# Substitutions in an antibody Fv designed against a *Lactobacillus iners* DUF1659 protein

The target was a DUF1659 domain-containing protein from *Lactobacillus iners*. The site considered here comprised a loop rich in charged residues and parts of the neighboring strands.

Target sequence: MKMKTKTVSQKVEYIFINPKYDEGEKVFTFKNLKPDADYASVVNVGKAIAKLHKGDSFKNATLIQSNEIIAE

Starting antibody Fv: VH: QVQLVQSGAEVKKPGASVKVSCKASGYSSTYTFMNWMRQAPGQGLEWMGWILPLNGNTKYADKFQGRVTFTLDTSISTAYMELSRLRSDDTAVYYCARGPGVFLWRLVYWGQGTLVTVSS VL: DVVMTQSPLSLPVTLGQPASISCRSSQSLVNSDGINRLHWYLQKPGQSPQLLIYKASNRDSGVPDRFSGSGSGTDFTLKISRVEAEDVGVYYCMQFLDDTITFGQGTKLEIK

Residues were numbered sequentially along each chain, and antibody residues are marked heavy or light. All structures and outcomes were predictions from a structural model, plausible but never checked by measurement. Each mutant was made from and compared with the working design, the best obtained up to that point.

## Heavy W50L/L54P

Heavy Trp50 and Leu54 in CDR-H2 became leucine and proline. Neither had assignable contacts, because the starting Fv could not be placed reliably on the target. When W50L/L54P was applied, binding was predicted to weaken. The mutant's placement was also uncertain, so contacts offered no explanation.

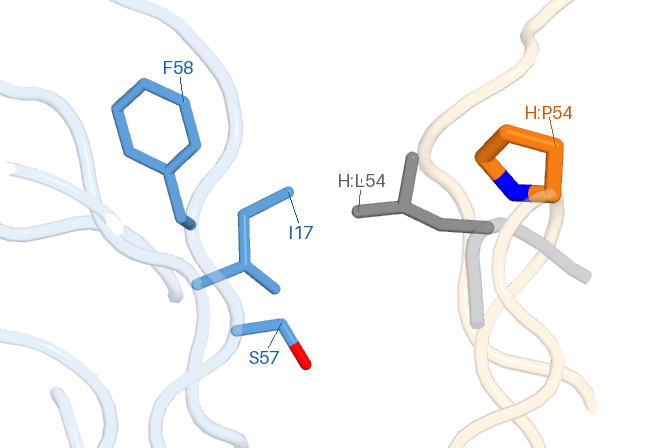
Heavy L54P is shown with target Ile17, Ser57 and Phe58, with the old side chain in gray, the new one in orange and target residues in blue. Only one of the repeated predictions is pictured each time, with dashes for its possible hydrogen bonds; the discussion ignores those that don't recur across predictions.

## Heavy F33I

Isoleucine replaced heavy Phe33, a CDR-H1 residue with no defined partner. According to the prediction, F33I made the Fv no better or worse at holding the target. The binding mode stayed unresolved, and phenylalanine was retained.

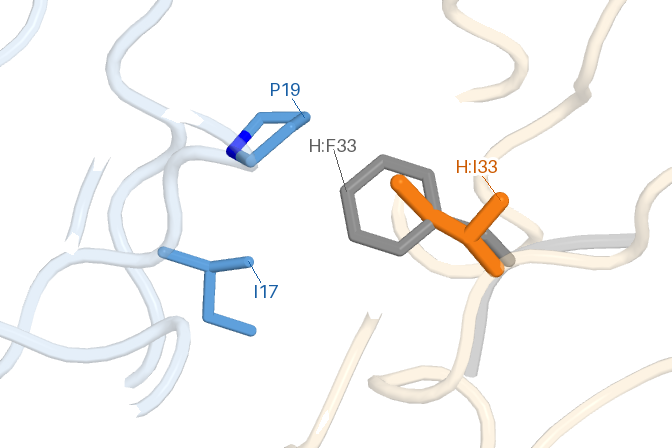
Heavy F33I is shown with target Ile17 and Pro19.

## Heavy F33M/L54D

This mutant put methionine in place of heavy Phe33 and aspartate in place of heavy Leu54, both still without known contacts. Relative to the working design, predicted affinity was lowered. No dependable complex emerged to account for the loss.

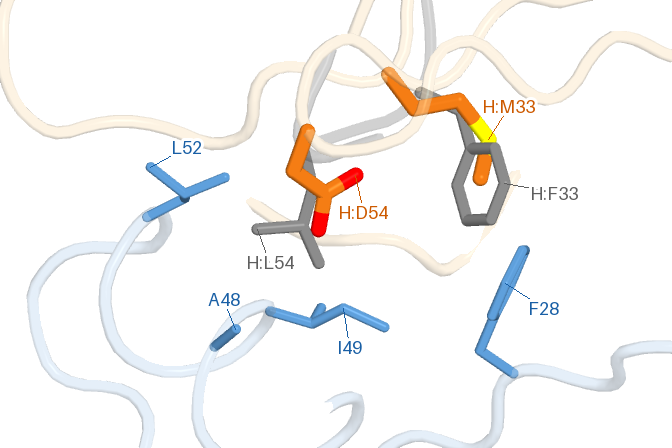
Heavy F33M/L54D is shown with target Phe28, Ala48, Ile49 and Leu52, with the previous Fv overlaid on the new pose.

## Light R37Y/D98N

Light Arg37 in CDR-L1 and Asp98 in CDR-L3, whose partners were undetermined, became uncharged tyrosine and asparagine. The computed effect was unfavorable for binding. Without a trustworthy structure the cause remained unknown, and the starting Fv stayed the working design.

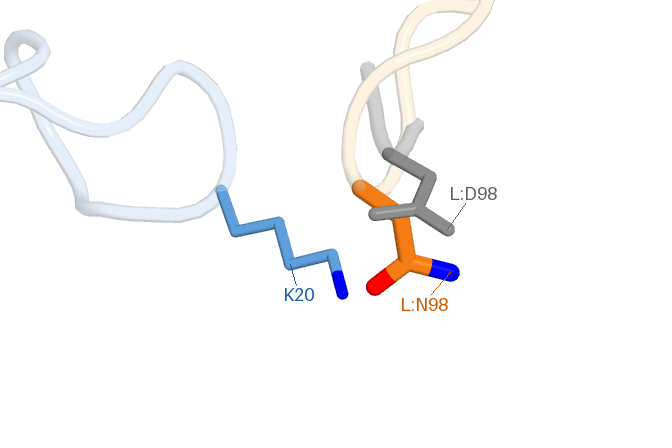
Light D98N is shown with target Lys20.

## Heavy V102A

Heavy Val102 in CDR-H3, also without assignable contacts, was shortened to alanine. With V102A applied, contact with the target was expected to strengthen, and the mutant became the working design.

The Fv now adopted a well-defined pose, with heavy Ala102 resting against target Ile17, Gly24 and Glu25. Glycine leaves the target backbone exposed, and a methyl group probably allowed a closer approach than branched valine did.

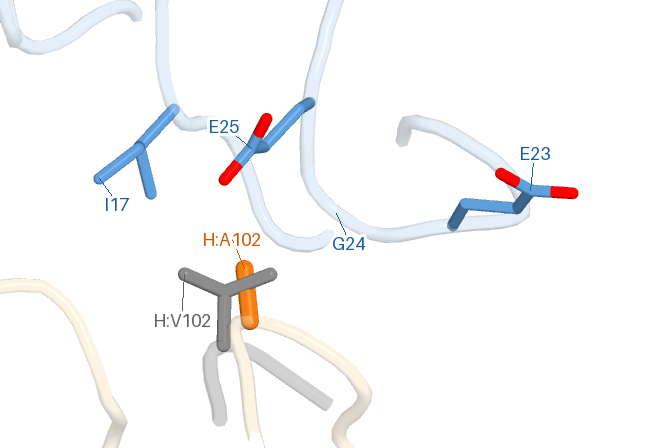
Heavy V102A is shown with target Ile17, Glu23, Gly24 and Glu25.

## Heavy F103A

The adjacent heavy Phe103, which lay against target Glu23, was also changed to alanine. According to the prediction, F103A made the Fv better at holding the target, and it was carried forward.

Heavy Ala103 kept that contact and added a backbone-to-backbone hydrogen bond with target Glu23, while heavy Leu52 came against target Ile17. Removing the ring likely let the two main chains pair.

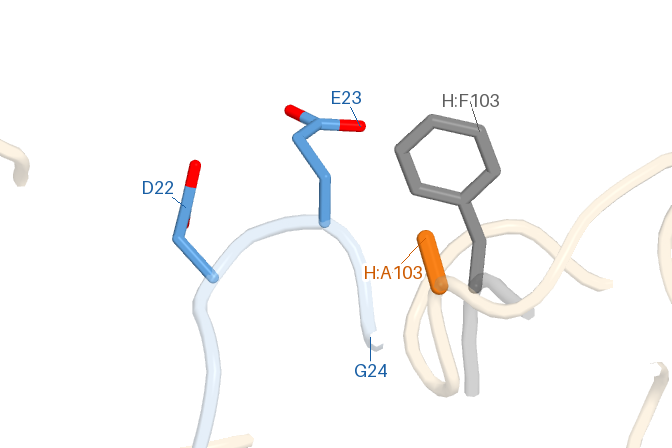
Heavy F103A is shown with target Asp22, Glu23 and Gly24.

## Heavy L52S/W105Y

Serine replaced heavy Leu52, which touched target Ile17 from CDR-H2, and tyrosine replaced heavy Trp105, which hydrogen-bonded to the backbone of target Asp22 from CDR-H3. Modelled affinity fell relative to the working design, and the pair was discarded.

Heavy Ser52 made no stable contact, although heavy Leu54 now reached target Ile17 and Ser57. Heavy Tyr105 lay against target Glu23 and hydrogen-bonded to it instead. These contacts apparently did not make up for those lost, but neither substitution was tested alone.

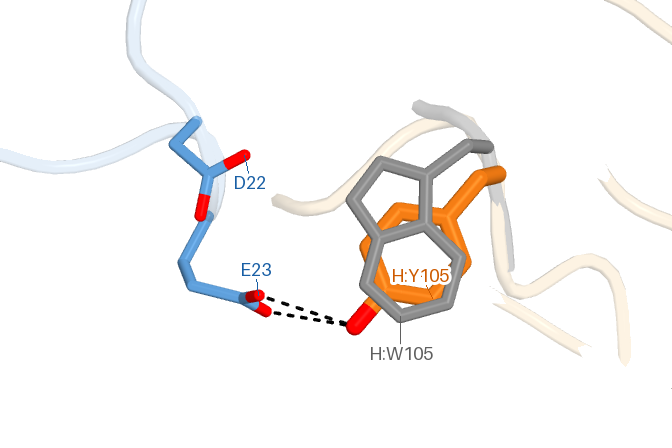
Heavy W105Y is shown with target Asp22 and Glu23.

## Light I35T

Light Ile35 in CDR-L1, which rested on target Asp22, became threonine. The computed effect was neutral for binding, and the mutant was not adopted.

Light Thr35 had no persistent contact, and light Asp33 now sat near target Asp22. Repulsion between these acids may have kept the new hydroxyl from engaging.

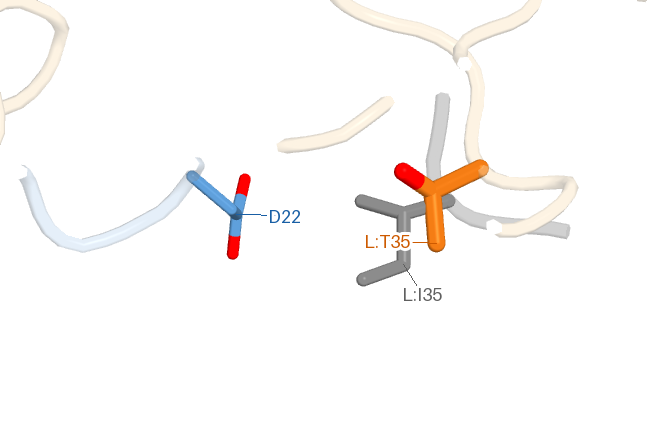
Light I35T is shown with target Asp22.

## Light R37Y/K55L

Light Arg37, salt-bridged to target Asp22, became tyrosine, and light Lys55 in CDR-L2, salt-bridged to target Asp22 and Glu23, became leucine. When both were applied, predicted binding weakened greatly, and the mutant was dropped.

The Fv could no longer be positioned with confidence. The two positive charges probably anchored the acidic part of the loop, though their separate contributions were not resolved.

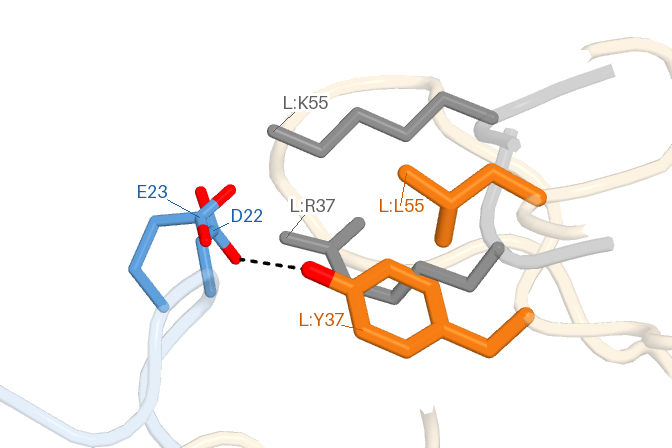
Light R37Y/K55L is shown with target Asp22 and Glu23.

## Heavy W50Y

Heavy Trp50, which lay against target Pro19, became tyrosine. The prediction left the Fv about as good at holding the target, and tryptophan was kept. Heavy Tyr50 made the same contact, suggesting that a smaller aromatic face could accommodate the proline ring.

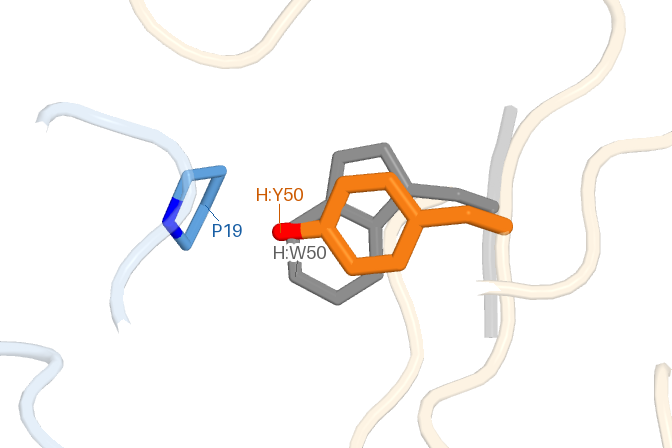
Heavy W50Y is shown with target Pro19.

## Light D33K/I35T

In CDR-L1, lysine replaced light Asp33, which had no lasting contact, and threonine again replaced light Ile35 beside target Asp22. Relative to the working design, predicted affinity was raised, and both substitutions were kept.

Light Lys33 only grazed target Asp22, but light Thr35 now packed against that residue, and both light Thr35 and Asn31 hydrogen-bonded to it. Light Arg37 gained hydrogen bonds to the backbone of target Pro19 and Lys20, while light Lys55 lost its salt bridge to target Asp22. Because I35T alone had been neutral, the gain appeared to require the charge reversal, which plausibly let CDR-L1 close around the carboxylate.

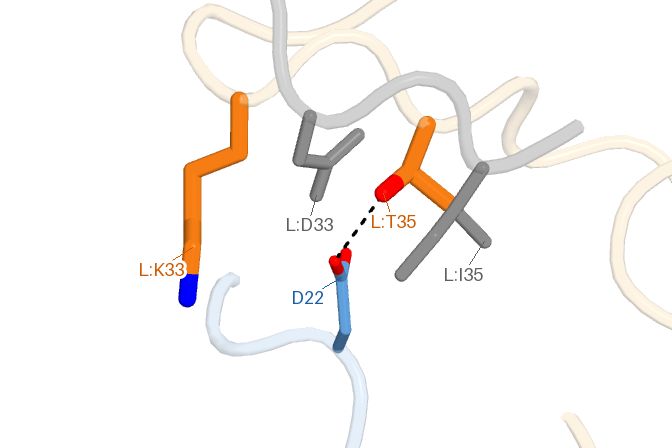
Light D33K/I35T is shown with target Asp22.

## Heavy T30I/light F96I

Isoleucine replaced both heavy Thr30 in CDR-H1, which had no regular partner, and light Phe96 in CDR-L3, which touched target Pro19. The modelled effect was favorable for binding, and this mutant became the working design.

Neither isoleucine engaged the target consistently. However, heavy Ala102 regained a contact with target Glu25, and light Arg37 added a hydrogen bond to the backbone of target Tyr21. The benefit may have come from an indirect adjustment of the loops and could not be assigned to either substitution.

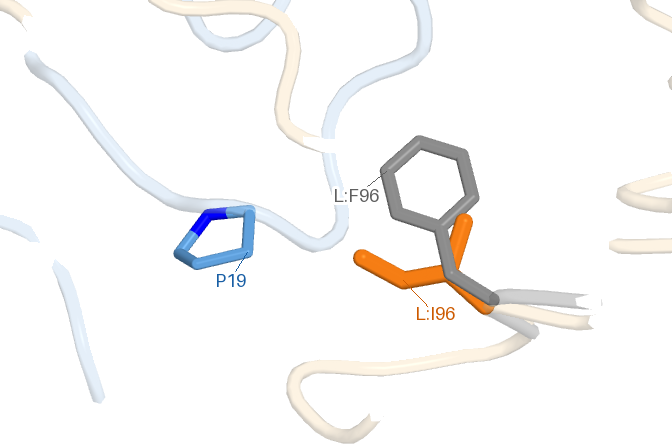
Light F96I is shown with target Pro19.

## Heavy A103K

Heavy Ala103, which touched target Glu23 and paired with its backbone, became lysine. With A103K applied, binding was expected to persist essentially unchanged, so alanine stayed.

Heavy Lys103 still lay against target Glu23 and formed a salt bridge with it, but the backbone hydrogen bond disappeared. Gain and loss probably cancelled.

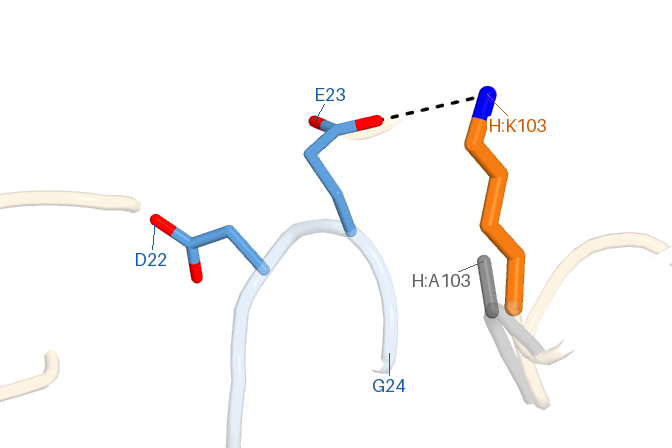
Heavy A103K is shown with target Asp22, Glu23 and Gly24.

## Heavy W50F/light D98W

Heavy Trp50, against target Pro19, became phenylalanine, and light Asp98, whose backbone hydrogen-bonded to that of target Lys20, became tryptophan. According to the prediction, the Fv held the target no better or worse, and the pair was not retained.

Both contacts survived, presumably because one needed only an aromatic ring and the other did not involve the side chain.

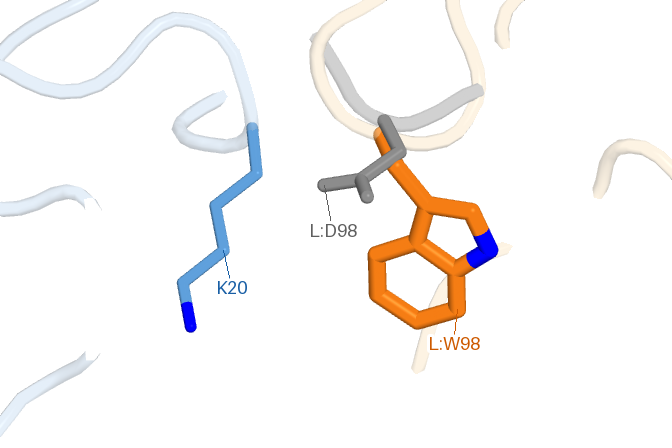
Light D98W is shown with target Lys20.

## Heavy S29F/light N31D

Heavy Ser29 in CDR-H1, which lacked a stable contact, became phenylalanine, and light Asn31, hydrogen-bonded to target Asp22, became aspartate. Computed affinity was lower than that of the working design, which was kept.

Heavy Phe29 remained unengaged, whereas light Asp31 replaced a hydrogen bond with a negative charge near target Asp22. Light Thr35 lost its hold on that residue, although light Lys55 recovered its salt bridge there, and light Arg37 released the backbone of target Tyr21. Charge repulsion was the likelier cause, but N31D was not tested separately.

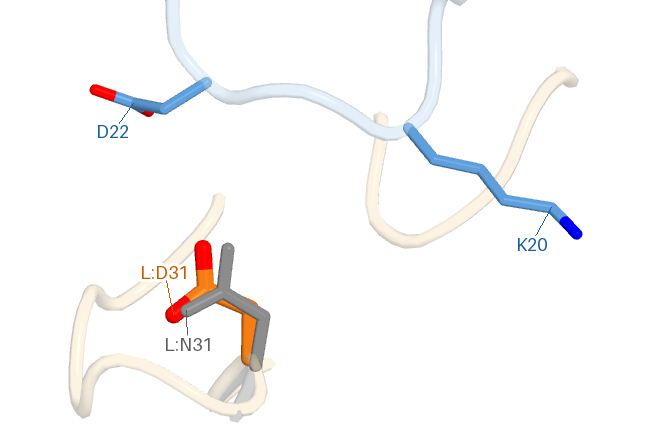
Light N31D is shown with target Lys20 and Asp22.

## Heavy Y31F/A103K

Heavy Tyr31 in CDR-H1, which lay against target Ile17 and Lys59, became phenylalanine, and heavy Ala103, paired with target Glu23, again became lysine. The predicted effect was neutral for binding, and neither was adopted.

Heavy Phe31 kept both contacts, suggesting that the hydroxyl was dispensable. Heavy Lys103 again traded the backbone hydrogen bond for a salt bridge with target Glu23, and heavy Ala102 lost touch with target Glu25.

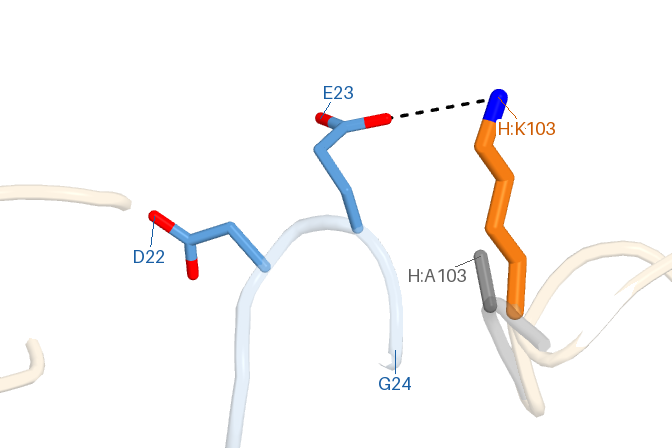
Heavy A103K is shown with target Asp22, Glu23 and Gly24.

## The resulting design and the target's preferences

The best design carried heavy T30I/V102A/F103A and light D33K/I35T/F96I. It was predicted to bind far better than the starting Fv, through a confidently modelled interface.

Final antibody Fv: VH: QVQLVQSGAEVKKPGASVKVSCKASGYSSIYTFMNWMRQAPGQGLEWMGWILPLNGNTKYADKFQGRVTFTLDTSISTAYMELSRLRSDDTAVYYCARGPGAALWRLVYWGQGTLVTVSS VL: DVVMTQSPLSLPVTLGQPASISCRSSQSLVNSKGTNRLHWYLQKPGQSPQLLIYKASNRDSGVPDRFSGSGSGTDFTLKISRVEAEDVGVYYCMQILDDTITFGQGTKLEIK

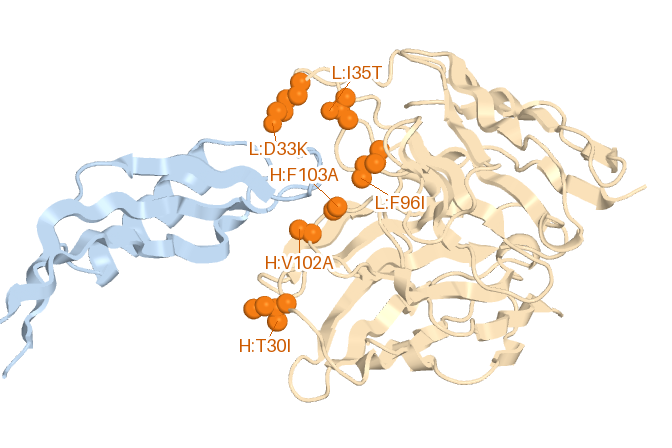
The whole complex is shown with the target in pale blue, the Fv in pale orange and side chains that differ from the start as orange spheres.

The predictions favored positive charges and hydrogen-bond donors around target Asp22 and Glu23. Light Arg37 and Lys55 supplied the salt bridges, with the arginine also gripping the target backbone from Pro19 to Tyr21. Light Asn31 and Thr35 hydrogen-bonded to target Asp22 when lysine occupied light position 33. In CDR-H3, alanine suited heavy positions 102 and 103, lysine was tolerated at the latter, and heavy Trp105 bonded to the backbone of target Asp22.

Nonpolar target Ile17 and Pro19 were covered chiefly by heavy Tyr31, Phe33, Trp50 and Leu104, and other aromatic rings served comparably at heavy positions 31 and 50. Heavy Asn55 hydrogen-bonded to target Ser57, light Asp99 touched target Pro19, and light position 98 contributed through its backbone.

The predictions argued against valine at heavy position 102 and phenylalanine at heavy position 103. On the less certain evidence of paired substitutions, they also disfavored shrinking heavy Leu52 and Trp105 together, placing acidic side chains near target Asp22 and, most strongly, removing the positive charges of both light Arg37 and Lys55.